# Reading side-chain changes against an ASCH domain-containing protein

A phenylalanine sits in a loop of our target, an ASCH domain-containing protein from Actinomycetota, in a site that mixes hydrophobic and acidic side chains. A 68-residue minibinder is modelled against it. All structures and binding effects here are computed, and none is measured in a laboratory.

Target: MPSSRSLEDLFADRPDLTGTAVAEIAFPGELRERLIAAYLDGTKTAGSSLLLEYEIADEPLPVPGDRSIMVDSQRRPVALLTVSAVDVVPMDEVDLRIAVGEGEGFASVDQWRAAHMEFWTSDDFRDEIGDPAFTPADDAPVVVEWVELGETF

Starting binder: MFFPMTKFILFAMYIRYLISKRTSDPEEARRLLESFYEFLEENGLDISNMTLDELEEWIEEFLEEVSQ

Predicted structure:
């Protein structure tokens, strides 16, 4: 039965989870719901970002064991996600295992690359990193975060 | 559509997305973006401590104020 339980209600029932990071997967809406469904049915096991994103944000890379509560578009808790592995690979070494693991229906590495390059060369991304002509090099380091689905709520 | 893995980039893209729903004029969008970051600073607000829902509420409040 779908739960109307809020994060507040979850923490009241599960004080051991208080302080666990909250994972907002993509913008709320249709994309978020599709990606959540992909995590829940086991087709999404990975996500990719440029190492540059971590450097600009001054954020540490995830480490195995990092845990988060995935929330839906109404910010209701759905499941725990746990980082199982983190790989840093040159973009031209991203393989089909990574591409399929994105859970977005990529059938080839070329499809993975086209989708990610669309984002990484978008005007908004380029403006945010301060480089209006940015294009990732073929060997740009890509952080692949492997994720396991944990307890569902 | 692919989403970024870092919180910083996700929130930055979301701000730009919400502003883009208000205006299609790039110059106005840039002014609003700069003014919104100033609004956050002036109010002592740190996006690293927000949810996307809270961010959306703040930007809607900001946009209402500047439309006066």
């Amino acid at each position: 039965m779908p739960s109307s339980r809020s994060l507040e209600d979850l923490f009241a029932d599960r004080p051991d989870l208080t302080g666990t990071a909250v994972a907002e997967i993509a913008f709320p809406g249709e994309l978020r719901e599709r990606l959540i469904a992909a995590y829940l049915d086991g087709t999404k096991t990975a996500g990719s970002s440029l190492l540059l994103e971590y450097e600009i944000a001054d954020e540490p890379l995830p480490v195995p064991g990092d845990r988060s509560i995935m929330v839906d578009s109404q910010r209701r808790p759905v499941a725990l996600l746990t980082v199982s592995a983190v790989d840093v690979v040159p973009m031209d070494e991203v393989d089909l295992r990574i591409a399929v693991g994105e859970g977005e229906g990529f059938a080839s590495v070329d499809q993975w690359r086209a989708a990610h390059m669309e984002f990484w060369t978008s005007d908004d991304f380029r403006d945010e990193i301060g480089d209006p002509a940015f294009t990732p090099a073929d060997d740009a380091p890509v952080v692949v975060e492997w994720v396991e689905l944990g307890e569902t709520f | 559509m692919f989403f970024p893995m870092t919180k910083f980039i996700l929130f930055a893209m979301y701000i730009r997305y919400l502003i883009s729903k208000r205006t299609s004029d790039p110059e106005e969008a840039r002014r609003l973006l700069e003014s919104f970051y100033e609004f956050l600073e002036e109010n002592g607000l740190d996006i690293s401590n927000m949810t996307l829902d809270e961010l959306e509420e703040w930007i809607e409040e900001f946009l209402e104020e500047v439309s006066q």

The binder meets that residue, Phe27, with its first helix, which also reaches the target's Asp124, Asp127 and Glu128. Each mutant is made from and compared with the baseline, the best design so far.

## 1. L10K

Consider L10K, which is predicted to improve binding. Leu10, in the binder's first helix, rests against the target's Glu24, Ala26 and Phe27. Lysine keeps the Ala26 and Phe27 contacts and hydrogen-bonds to the Glu24 backbone, so a long chain with a polar tip seems to suit this loop. This becomes the baseline.

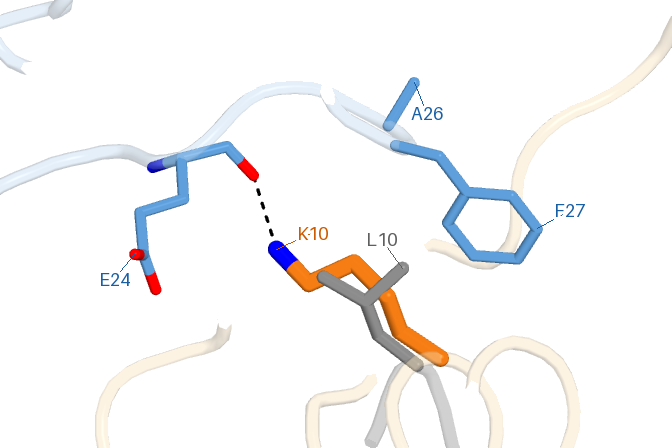
L10K beside Glu24, Ala26 and Phe27, with the old side chain gray, the new one orange and target residues blue. In every panel, a dashed line is a polar contact in that particular model; only those that persist from model to model count as bonds in the text.

## 2. T6A

For T6A, the forecast is looser binding than the baseline. Thr6, in the binder's opening loop, hydrogen-bonds to the target's Glu53 and touches Tyr54. Alanine still meets both, but can bond only through its backbone. The smaller side chain may seat the loop less well, and we keep threonine.

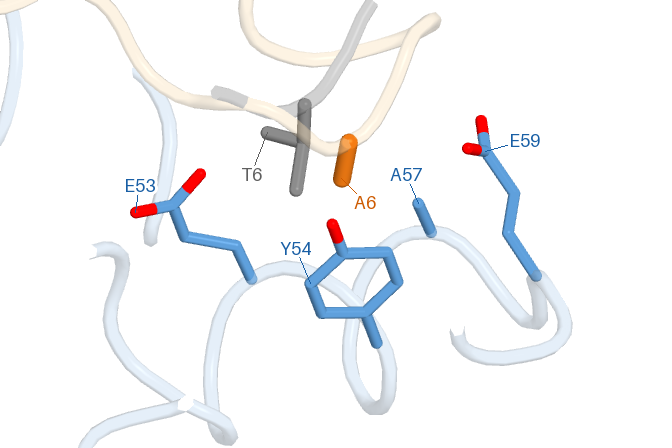
T6A with the target's Glu53, Tyr54, Ala57 and Glu59.

## 3. F8V, A12N and R16E

Given F8V, A12N and R16E, the model expects greatly diminished binding and cannot place the binder reliably. In the baseline, Phe8 touches the target's Ala57, Ala12 touches Glu128, and Arg16 forms salt bridges with Asp124, Asp127 and Glu128. Repulsion from Glu16 is plausible, but the effects cannot be separated. The baseline stands.

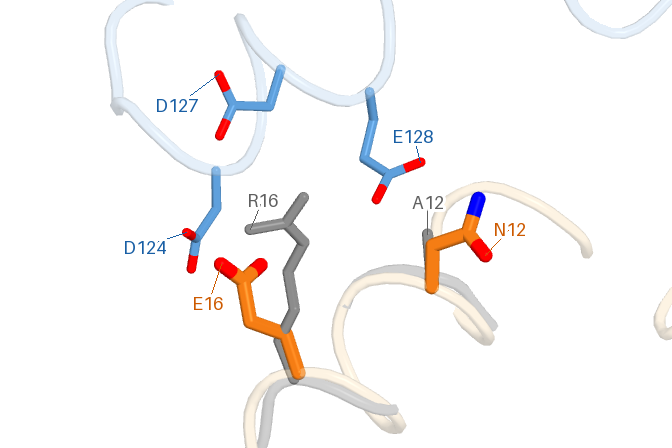
R16E and A12N, laid onto the earlier pose, near the target's Asp124, Asp127 and Glu128.

## 4. Y14E

After Y14E, the binder shows a large predicted loss in affinity, with no dependable pose. Its Tyr14 lies against the target's Phe27 and Pro28, nonpolar rings that a carboxylate probably covers poorly. Tyrosine stays.

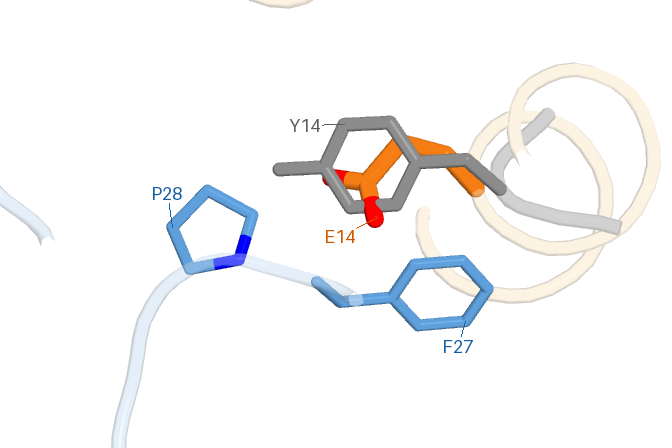
Y14E, laid onto the earlier pose, beside the target's Phe27 and Pro28.

## 5. K7N

Once K7N is introduced, the design becomes a weaker binder in the model. Lys7, early in the first helix, bonds through its backbone to the target's Glu59, and asparagine does the same. The lost positive charge near this acid may explain the difference. We retain lysine.

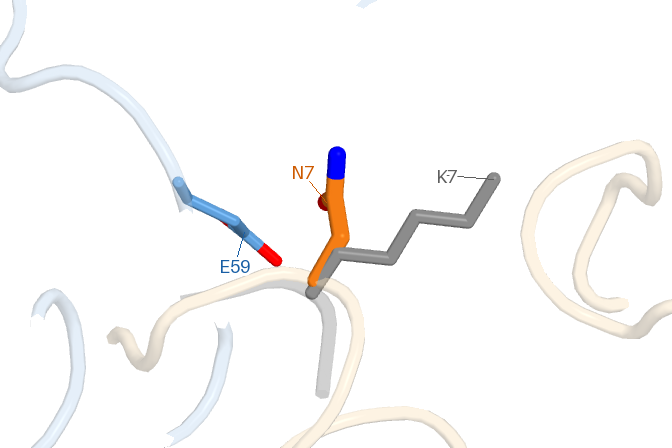
K7N next to the target's Glu59.

## 6. F8T

F8T probably impairs binding, according to the prediction. Threonine preserves Phe8's contact with the target's Ala57 and its backbone bond to Glu59, even adding a hydrogen bond to Glu59. However, the binder's Met13 loses touch with Glu128. The new bond apparently cannot replace the ring's bulk, and the mutant is dropped.

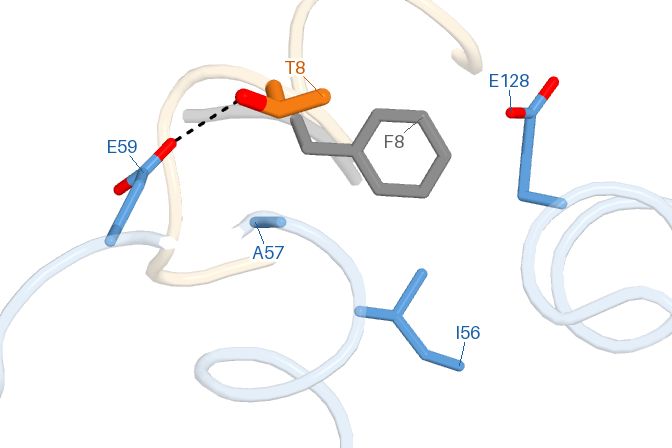
F8T among the target's Ile56, Ala57, Glu59 and Glu128.

## 7. A12S

Consider A12S, which is expected to worsen binding sharply. Where Ala12 simply touches the target's Glu128, serine hydrogen-bonds to it. Meanwhile, the binder's Arg16 loses its salt bridge to Asp124, and Ile9 leaves Phe125. The hydroxyl may disturb how the helix sits, so alanine remains.

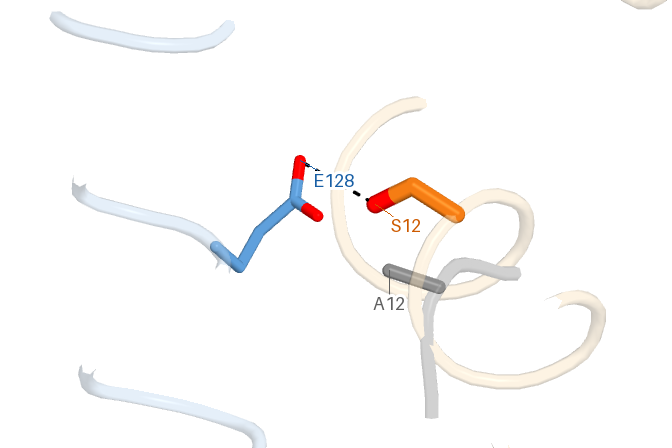
A12S facing the target's Glu128.

## 8. I9V

For I9V, the computed outcome is far looser binding, without a trustworthy pose. The binder's Ile9 fits against the target's Glu53 and Phe125. Valine is just one carbon smaller, suggesting that this spot needs close filling. Isoleucine is kept.

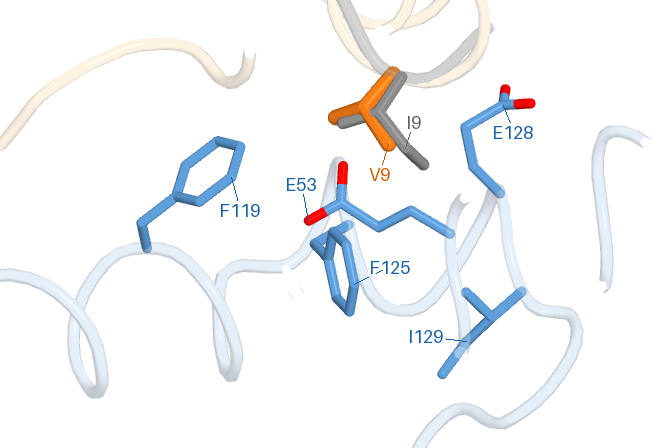
I9V amid the target's Glu53, Phe119, Phe125, Glu128 and Ile129.

## 9. K7E

Given K7E, the model expects severely diminished binding and finds no convincing placement. An acid now replaces the lysine whose backbone bonds to the target's Glu59. The trend from positive to neutral to negative at binder position 7 points to electrostatics. The baseline is unchanged.

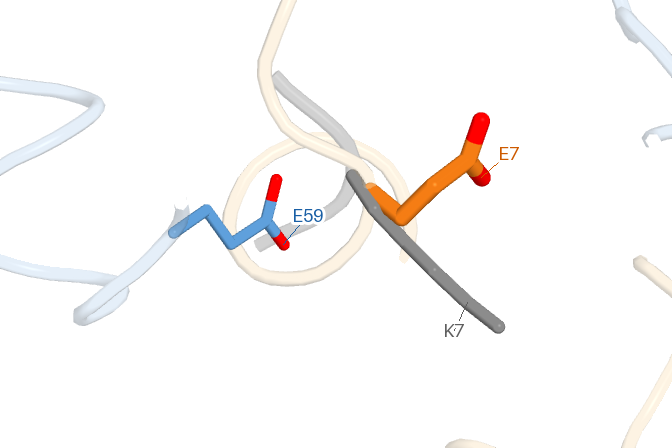
K7E near the target's Glu59.

## 10. T6P, F8Y and D53S

After T6P, F8Y and D53S, the binder shows a predicted gain in affinity. Pro6 gives up threonine's hydrogen bond but extends its contacts from the target's Glu53 and Tyr54 to Ala57 and Glu59. Tyr8 keeps an aromatic ring and adds a hydrogen bond to Glu128.

In the binder's third helix, Asp53 only grazes the target's Glu24 and Arg75, whereas Ser53 bonds to Glu24 through both backbone and side chain. No substitution can be credited alone, and all three enter the baseline.

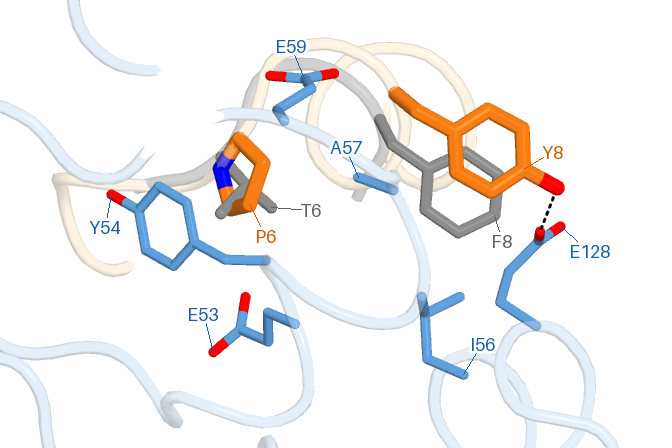
T6P and F8Y with the target's Glu53, Tyr54, Ile56, Ala57, Glu59 and Glu128.

## 11. Y17F

Once Y17F is introduced, the modelled binder is neither tighter nor weaker. Either ring at this first-helix position leans on the target's Phe27, so the hydroxyl seems dispensable. The baseline keeps tyrosine.

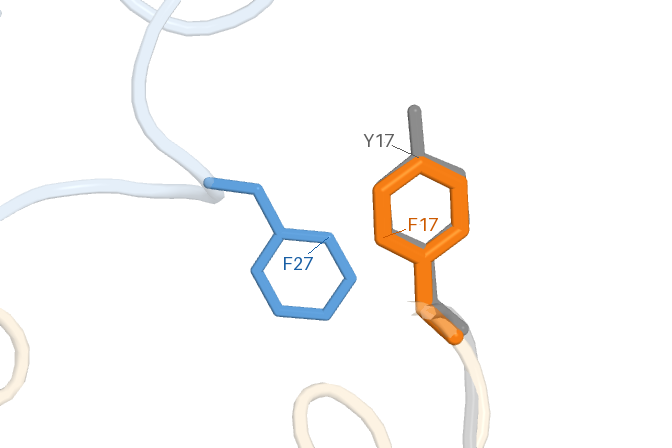
Y17F beside the target's Phe27.

## 12. S53W

S53W probably makes little difference to computed binding. Tryptophan retains the backbone bond to the target's Glu24 and trades serine's side-chain bond for packing against Val22, Glu24 and Arg75. These changes may roughly cancel, and serine stays.

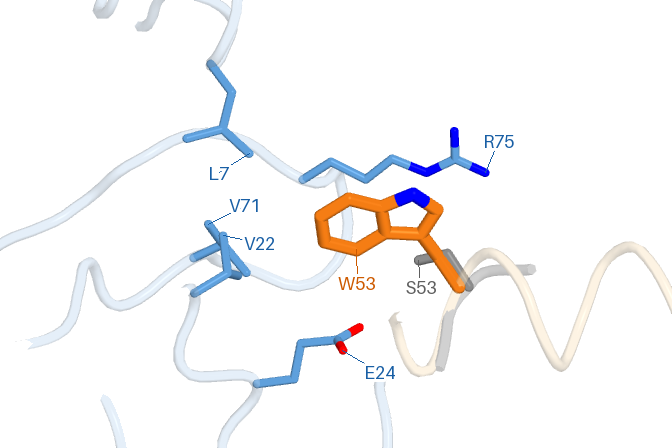
S53W near the target's Val22, Glu24 and Arg75.

## 13. Y17E

Consider Y17E, which is predicted to improve binding. Glutamate touches the target's Phe27 as tyrosine does. Elsewhere, the binder's Lys10 regains a Phe27 contact lost in mutant 10, while Met13 loses Glu128. These contacts do not clearly explain the gain. Glu17 joins the baseline.

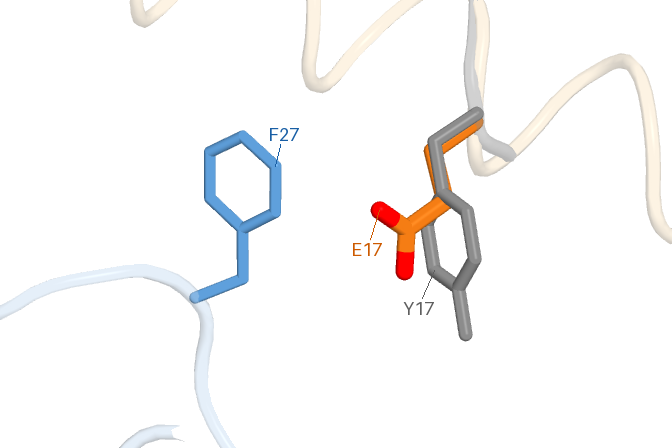
Y17E beside the target's Phe27.

## 14. P6A, Y14W and E56P

For P6A, Y14W and E56P, the forecast is much looser binding, and the pose shifts. Ala6 lacks proline's reach to the target's Ala57 and Glu59, while Trp14 still meets Phe27 and Pro28. The binder's Glu56 only brushes Pro28; proline there makes no lasting contact and could distort the third helix. The cause is unresolved, and the baseline holds.

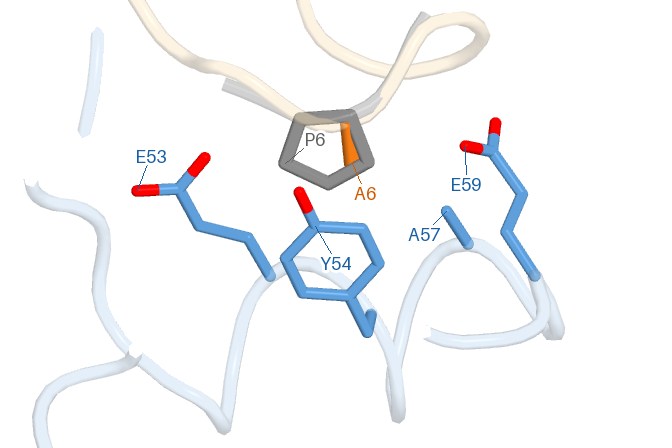
P6A with the target's Glu53, Tyr54, Ala57 and Glu59.

## 15. F3V, I9V and E17T

Given F3V, I9V and E17T, the model expects greatly diminished binding. Phe3, in the binder's opening loop, spans the target's Ala115, His116 and Phe119, but valine reaches only Phe119. Val9 still touches Glu53, and Thr17 scarcely meets Phe27. I9V is already predicted to be very costly alone, so the others' share is unknown. None is kept.

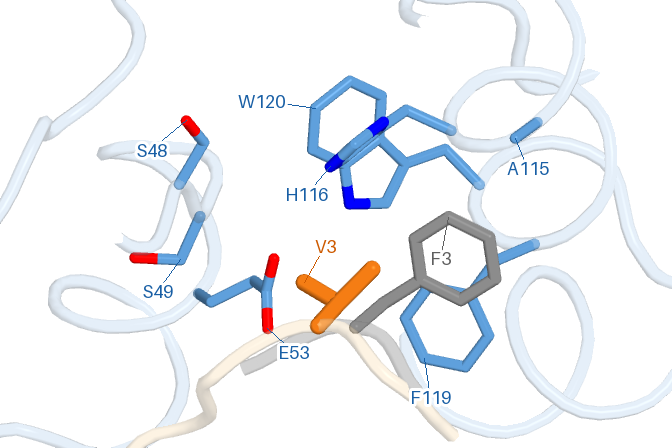
F3V near the target's Ala115, His116, Phe119 and Trp120.

## 16. F2D, A12N and E17Y

After F2D, A12N and E17Y, the binder shows a large predicted loss in affinity. Its Phe2 nestles among the target's Ala26, Phe27, Leu31 and Leu35. Aspartate, an unlikely match for this greasy patch, keeps only Leu35 and the backbone bond to Glu104.

Asn12 hydrogen-bonds to Glu128 while the binder's Arg16 loses Asp124, echoing A12S. Tyr17 still touches Phe27 but undoes an earlier gain. Each may contribute, and the baseline stands.

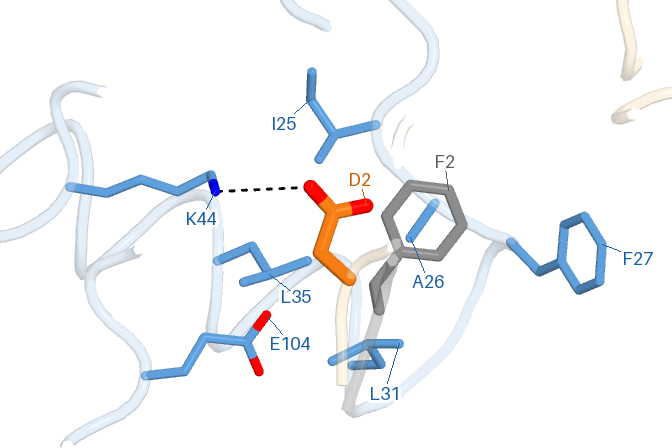
F2D among the target's Ala26, Phe27, Leu31, Leu35 and Glu104.

## What this target wants

The best design is mutant 13, carrying T6P, F8Y, L10K, Y17E and D53S. It is predicted to bind far better than the start, with a confidently modelled interface.

Final binder: MFFPMPKYIKFAMYIRELISKRTSDPEEARRLLESFYEFLEENGLDISNMTLSELEEWIEEFLEEVSQ

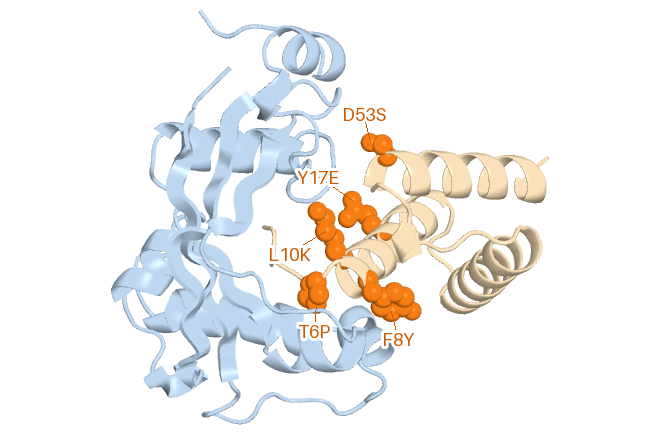
The final complex, with the target pale blue, the binder pale orange and side chains that differ from the start as orange spheres.

The predictions favor an interface carried by the binder's opening loop and first helix. They support Tyr14 against the target's Phe27 and Pro28, the full bulk of Ile9, an aromatic ring at position 8 and plain alanine at 12. Positive charge suits position 7, near the target's Glu59, and lysine suits 10, where it bonds to the target's backbone.

Binder residues Phe2 and Phe3 on hydrophobic patches, Pro6 beside the target's Tyr54, and Arg16 among its acids also look worth keeping, though they change only in combinations. Position 17 prefers glutamate to tyrosine, and 53 accepts serine or tryptophan.

The predictions argue against acids at binder positions 7 and 14, smaller side chains at 8 and 9, and alanine at 6. They also discourage polar groups at 12, where a new hydrogen bond comes with the loss of neighboring contacts.